User: The target is a DUF2642 domain-containing protein from Bacillaceae, and the binder is an 85-residue minibinder.

Target: MSLESRPINEIRYEVVTEAFTEAIGSRALIMIAEFPFLVIGQIEKVVGDFVFICVETTHISELEGRVMRIHLDDVVVFYIENDGPRIPKINS

Starting design: SPPPPYNAYVFFALLNYDYDVKKNREKIKKILHRAAKNAKELGIDPVDFIKIFLEGAKRMDQDSEEVREMIKIIEEVLKEVEKEQ

Folding the sequences together gives this model.
């Protein structure tokens, strides 16, 4: 069978993984495909296929202040704040 | 020359093996509408929320046809969300 080393899914993985890895410490928002939740928080680390987010705001308030482990395959949309537009804070 | 800073960009919908902004236009719009709805449920103004993605996309390399097409898609969703408010 072909030794395809570069299917588009692997390229997508590398780009997403690199983006989160380079942004450790930054505030980000992530939307997850399996449940339509937004997670806003600080990127803590990237280990294997997972990003770890210290949750600031999400739809389940019991998760706030905890570290959430998100499989990169489940990420549908993300935005990393860094030096760009600010992700709104809910606590006004 | 260095690549655009990833810390200021928006990544959409790496949905399939065959990622193509034009091919997936309707999926991307559906995802953005869902994101706006989820933001509203959190107490975030959905118009302001979609504007974050628009500003993020505009900071990317606009010589890229994919980036230009993504900006057009986000602008369409923004107008639709504005009408829903």
């Amino acid at each position: 069978m072909s030794l395809e080393s570069r299917p588009i899914n692997e390229i997508r993985y590398e780009v997403v993984t690199e983006a989160f890895t380079e942004a450790i410490g930054s505030r980000a928002l992530i939307m997850i495909a399996e449940f339509p939740f937004l997670v806003i928080g600080q990127i803590e680390k990237v280990v294997g296929d997972f990003v770890f987010i210290c949750v600031e705001t999400t739809h389940i308030s019991e998760l706030e202040g905890r570290v959430m482990r998100i499989h990169l395959d489940d990420v549908v949309v993300f935005y990393i704040e860094n030096d760009g537009p600010r992700i709104p804070k809910i606590n006004s | 020359s260095p690549p655009p800073p990833y810390n200021a960009y928006v990544f959409f919908a790496l949905l399939n093996y065959d990622y193509d902004v034009k091919k997936n236009r309707e999926k991307i719009k559906k995802i953005l509408h869902r994101a706006a709805k989820n933001a509203k449920e959190l107490g975030i103004d959905p118009v302001d929320f979609i504007k974050i993605f628009l500003e993020g996309a505009k900071r990317m390399d606009q010589d890229s046809e994919e980036v230009r097409e993504m900006i057009k898609i986000i602008e369409e969703v923004l107008k639709e969300v504005e009408k829903e408010q």

How does the binder sit?

Model: Its loop residues F11 and A13 form backbone hydrogen bonds with F78 and V76 on a target strand. Its helix 2 runs across target M31, L38 and T57 to H59, while helix 3 covers target L29, V77, Y79 and the loop around P85. Every structure and binding outcome here is computed, not measured.

User: The first step is V10->G + N16->P. V10, in helix 1, rests on target Y79, and loop residue N16 has no steady contact. What happens?

Model: Predicted affinity rises, and this becomes the working design. G10 gives up the contact, P16 grazes target I8 and R12, and binder N38 gains a backbone hydrogen bond to target H59. Proline may stiffen the loop, but the swaps are not tested separately.

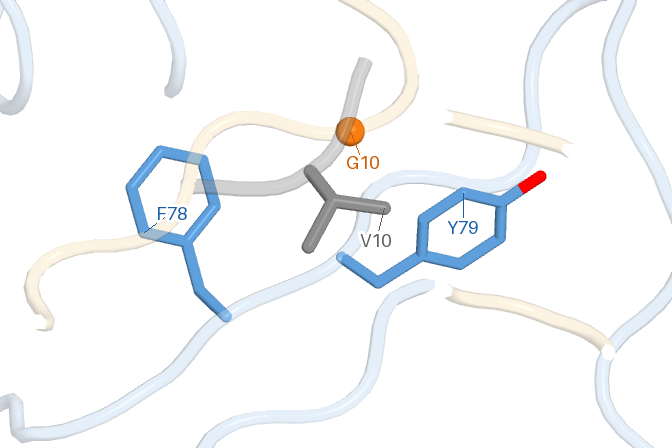
V10->G near target F78 and Y79, with the old side chain gray, the new one orange and target residues blue. These views use one predicted model apiece and draw its polar contacts as dashes; some don't hold up in repeat predictions, and the text doesn't count them.

User: What about E55->A? This helix 3 glutamate lies against target P85.

Model: Predicted affinity is about the same, so E55 stays. Alanine still meets P85, suggesting that this contact needs no acidic group.

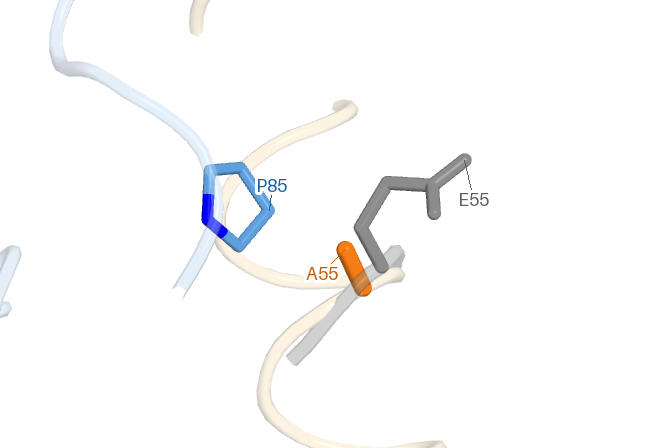
E55->A beside target P85.

User: And R34->Y + R59->N? R34 in helix 2 now touches target M31, and R59 in helix 3 touches target G84.

Model: That is a poorer predicted binder and is dropped. Y34 meets target M31 and P36 and hydrogen-bonds to the I32 backbone, while N59 only brushes target P85. Losing arginine's reach or positive charge may outweigh the tyrosine's additions.

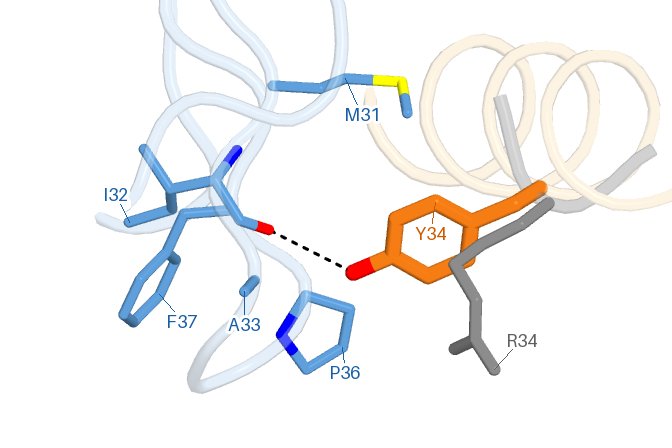
R34->Y near target M31, I32 and P36.

User: Next is F11->Y + R34->E + L42->F + E55->D. F11 grazes target F78, R34 meets M31, E55 meets P85, and L42 in helix 2 nestles among target L38, T57, T58 and H59.

Model: The predicted loss is large, so none is kept. Y11 and D55 retain the old contacts, E34 has no steady partner, and F42 trades target T57 for I90. Binder N38 and F49 both lose target L38, so the bulkier ring may be pushing that patch apart, though any swap could contribute.

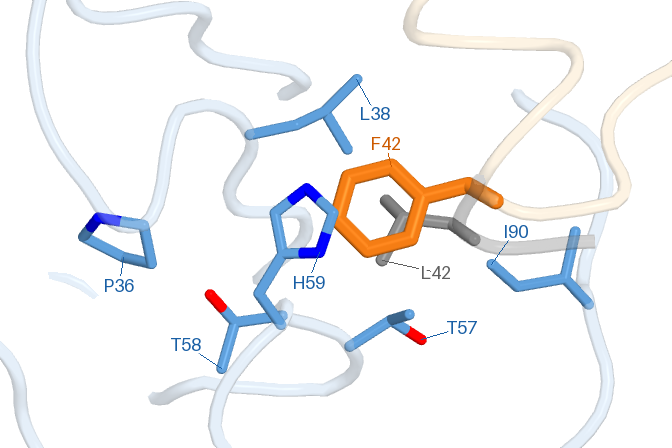
L42->F among target L38, T57, T58, H59 and I90.

User: What does G56->A do? This helix 3 glycine has no steady target contact.

Model: Predicted affinity is much higher, and A56 joins the working design. Its methyl group sits against target Y79 and P85. It probably fills a small hydrophobic gap, and alanine also favors a helix more than glycine does.

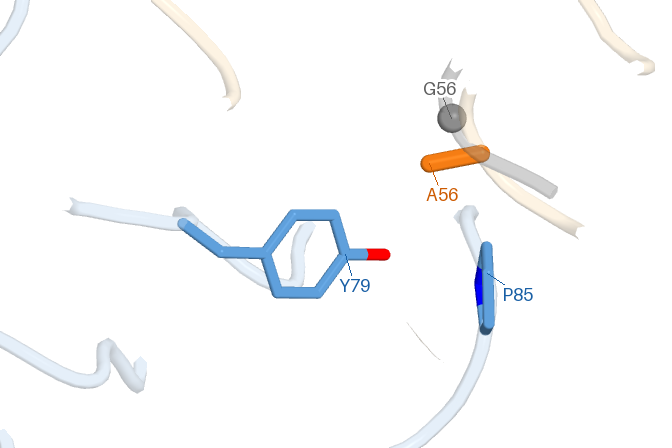
G56->A beside target Y79 and P85.

User: How about I31->F, in helix 2, where isoleucine lies on target V76 and V77?

Model: Predicted affinity falls sharply, so I31 stays. Phenylalanine touches the same valines, but binder Y17, D18 and N38 lose target R12, I8 and F37 respectively. The ring may be too bulky here, displacing other parts of the interface.

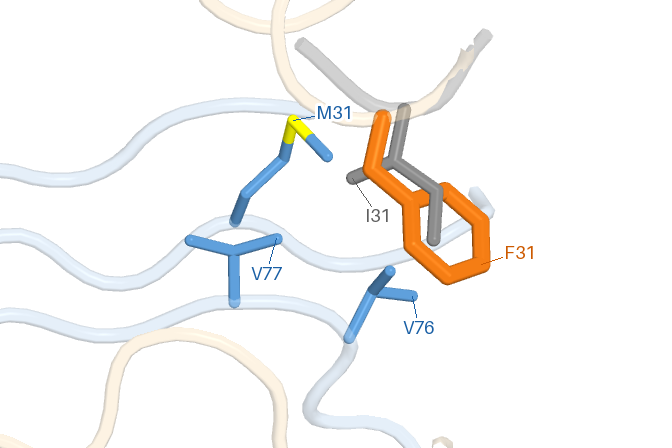
I31->F near target M31, V76 and V77.

User: Consider A35->L + F49->V + I52->M. A35 in helix 2 touches target M31. In helix 3, F49 touches target L29 and L38, and I52 touches Y79, P85 and P88.

Model: This is a better predicted binder, and all three carry forward. L35 spans target M31 and L38, V49 shifts to P88, and M52 meets Y79, P85 and I87. Binder G43 also gains a backbone hydrogen bond with target N91. Leucine plausibly takes over L38 from the phenylalanine, letting the helices settle more closely.

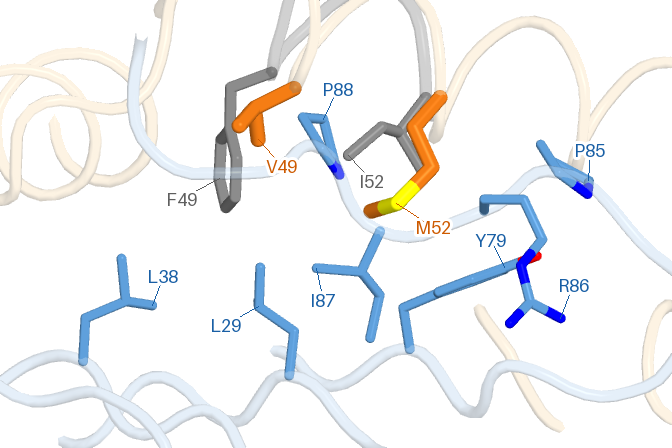
I52->M and F49->V near target L29, L38, Y79, P85, I87 and P88.

User: Then L35->N + A39->V + L42->V + V49->Q? L35 covers target M31 and L38, A39 grazes L38, L42 fills its patch, and V49 meets P88.

Model: Predicted affinity is lower, and the working design stands. V39 leans on target L38 and Q49 keeps P88, but N35 loses L38 and V42 loses T58. Replacing the leucines with polar or shorter side chains probably thins the hydrophobic cover.

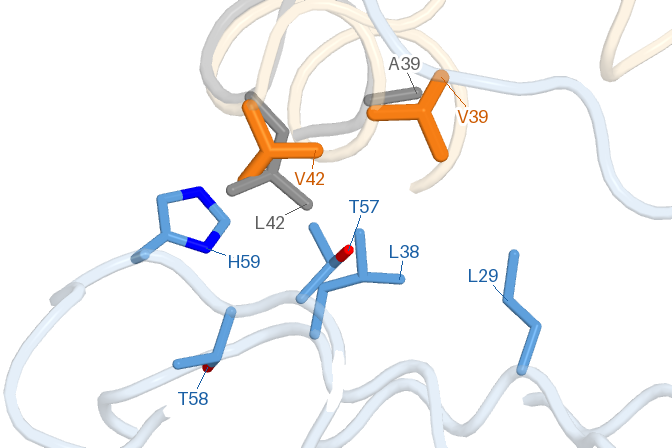
L42->V and A39->V near target L29, L38, T57, T58 and H59.

User: What of L35->W + E41->R + L42->N + D48->L? The leucines share target L38, E41 brushes H59, and D48 rests against P88.

Model: A large predicted loss rules this set out. The variant has no reliable placement on the target, so its contacts cannot explain the result. Crowding at binder position 35 and polarity at 42 are plausible causes.

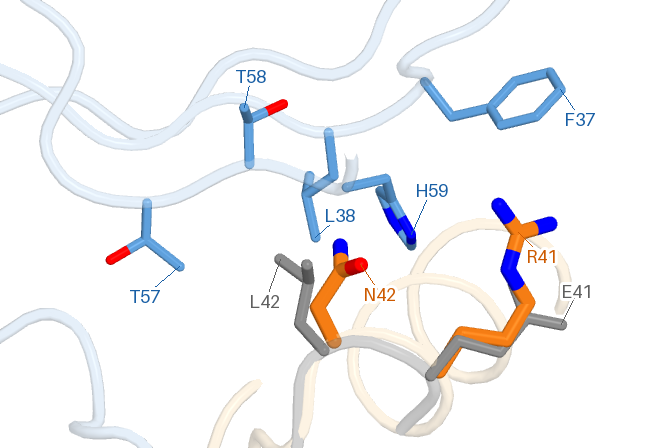
L42->N and E41->R laid onto the earlier design's pose, near target F37, L38, T57, T58 and H59.

User: And K30->R, at a helix 2 position without steady target contact?

Model: Predicted affinity is essentially unchanged, and K30 remains. Arginine keeps the charge and likewise finds no steady partner.

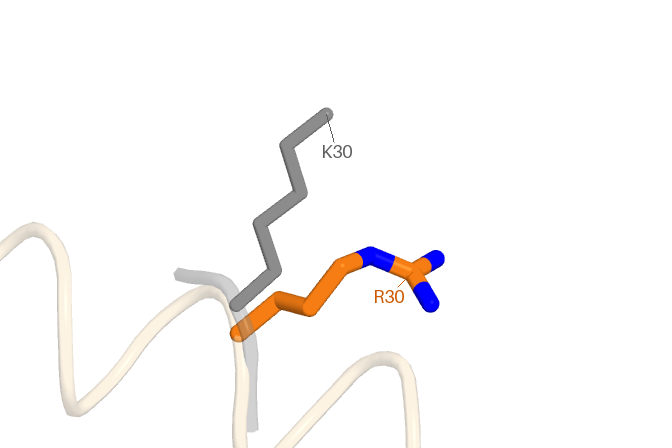
K30->R, with no target residue close enough to be drawn.

User: Take A13->Y + P16->E + R34->K + A39->E. A13 lies against target V75 and F78, P16 grazes R12, R34 meets M31, and A39 grazes L38.

Model: It is a far poorer predicted binder and is set aside. No dependable pose emerges, so the cause is uncertain. Tyrosine might crowd the strand pairing, or glutamate might put a charge beside hydrophobic target L38.

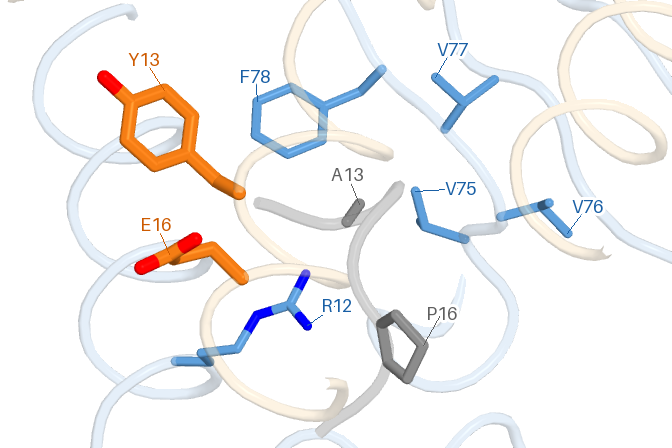
A13->Y and P16->E laid onto the earlier design's pose, near target R12 and V75 to F78.

User: What about N7->R + L14->A + Y19->G + K83->A? Loop residue L14 skims target V76, and the others have no steady contact.

Model: The result is a predicted gain, and the set enters the working design. A14 rests on target V76 and forms a backbone hydrogen bond with it, while binder F11 gains target Y79. R7, G19 and A83 stay off the interface. A smaller residue at 14 may let the loop approach the strand, though that swap is not isolated.

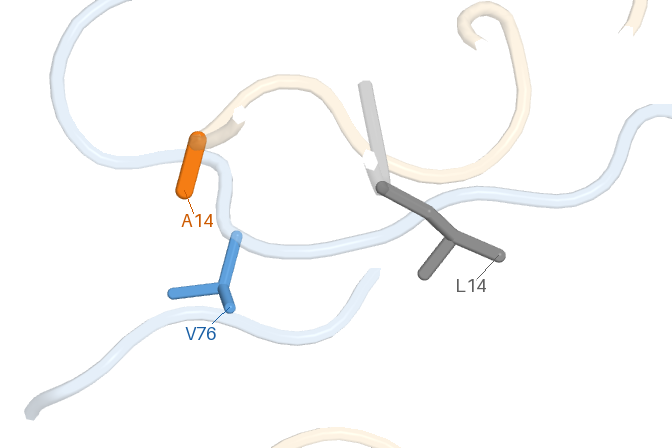
L14->A beside target V76, with the old binder laid onto the new pose.

User: And A14->R + A39->L + A56->L? A14 pairs with target V76, A39 grazes L38, and A56 sits against Y79 and P85.

Model: Predicted affinity falls, so the alanines stay. R14 keeps the backbone bond but no longer nestles against target V76. L39 presses on L38, and L56 retains Y79 but loses P85. The spaces at binder positions 14 and 56 may be too tight for long side chains.

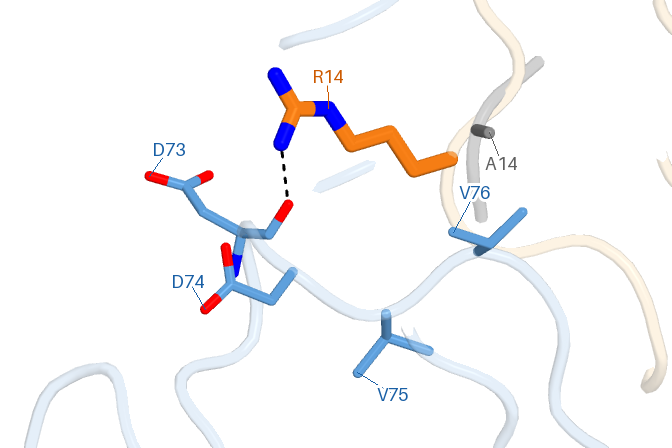
A14->R near target D73, D74, V75 and V76.

User: Suppose L35->A + V49->F + A56->G restores those starting residues. L35 covers target M31 and L38, V49 skims L29 and P88, and A56 meets Y79 and P85.

Model: That gives a predicted loss and is not adopted. F49 regains target L29 and L38, but A35 loses L38 and G56 merely brushes P85. Binder A14 also loses its backbone bond to target V76. The ring apparently cannot make up for the lost leucine and methyl group.

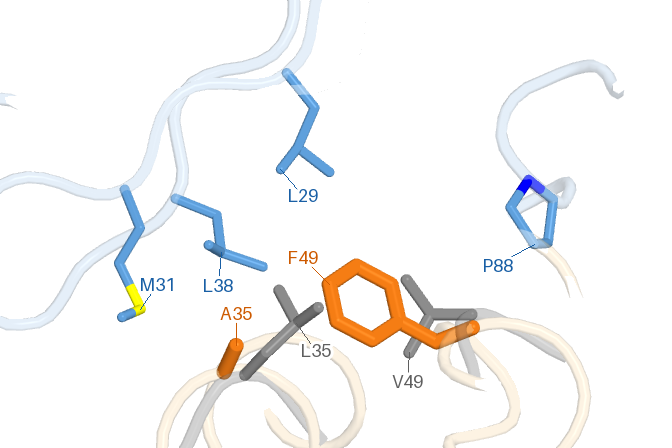
L35->A and V49->F near target L29, M31, L38 and P88.

User: How does L42->S + F53->S fare? L42 covers target L38 and T57 to H59, and F53 in helix 3 lies on target V77 and Y79.

Model: Predicted affinity is far lower, and both swaps are rejected. The binder cannot be placed with confidence. Small polar serines would probably leave both patches uncovered and might loosen the binder's own fold.

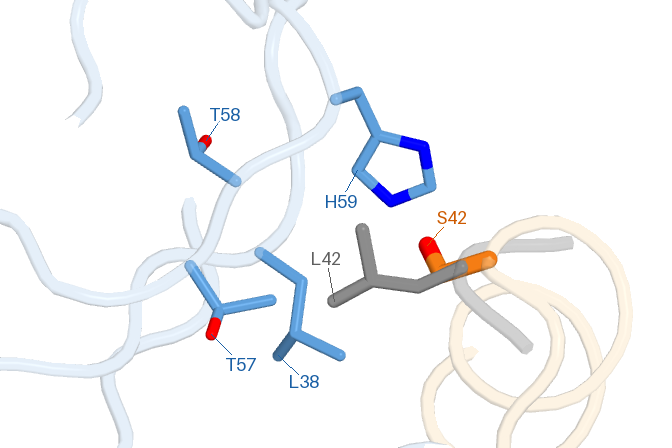
L42->S laid onto the earlier design's pose, near target L38, T57, T58 and H59.

User: And F12->L + L35->V + L42->R + F53->E? Loop residue F12 touches target V77, F53 touches V77 and Y79, and both leucines touch L38.

Model: Predicted affinity falls steeply, leaving the working design as it is. There is no trustworthy pose to inspect, but charges at binder positions 42 and 53 would likely be costly to bury against hydrophobic surfaces.

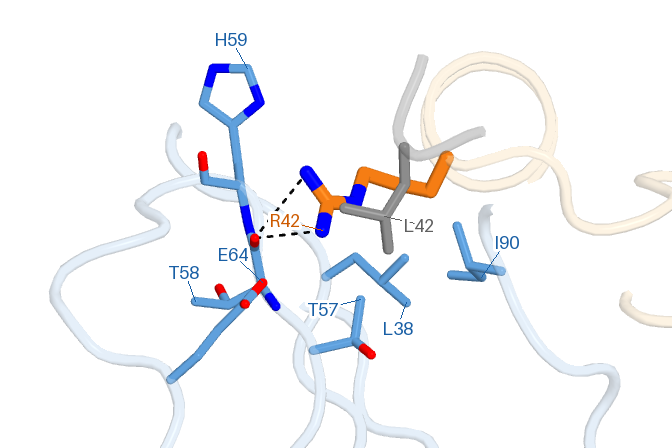
L42->R near target L38, T57, T58, H59, E64 and I90.

User: Which design is best overall?

Model: The one carrying N7->R + V10->G + L14->A + N16->P + Y19->G + A35->L + F49->V + I52->M + G56->A + K83->A. It is a far better predicted binder than the start, with a confidently modelled interface.

Final design: SPPPPYRAYGFFAALPYDGDVKKNREKIKKILHRLAKNAKELGIDPVDVIKMFLEAAKRMDQDSEEVREMIKIIEEVLKEVEAEQ

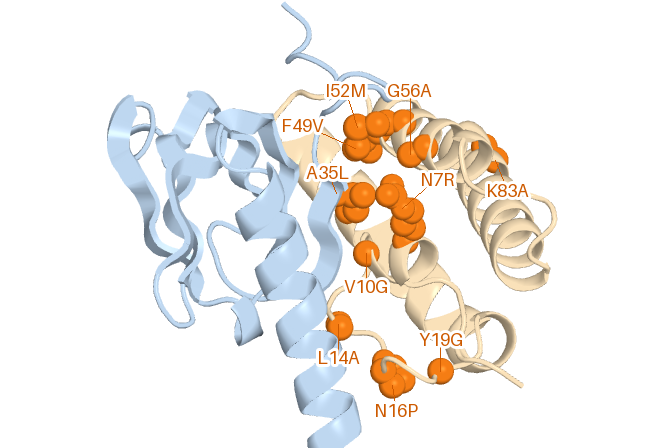
The final complex, with the target pale blue, the binder pale orange and side chains that differ from the start as orange spheres.

User: What does this target want from a binder?

Model: The predictions favor a loop that pairs with target V76 and F78 through its backbone, with alanines at binder positions 13 and 14 and F12 over target V77. On helix 2, they favor aliphatic side chains of moderate size: I31 on target V76 and V77, L35 across M31 and L38, and L42 among L38 and T57 to H59. On helix 3, they favor aromatic F53 over target V77 and Y79, flexible M52 reaching I87, and small A56 against Y79 and P85.

They disfavor phenylalanine at 31, glycine at 56 and, with less certainty, bulk at 13, 14 or 56, replacing R34 or either leucine, and polar residues at 53. Only the preferences for isoleucine over phenylalanine at 31 and alanine over glycine at 56 rest on single swaps. Arginine at 30 and alanine at 55 make little predicted difference.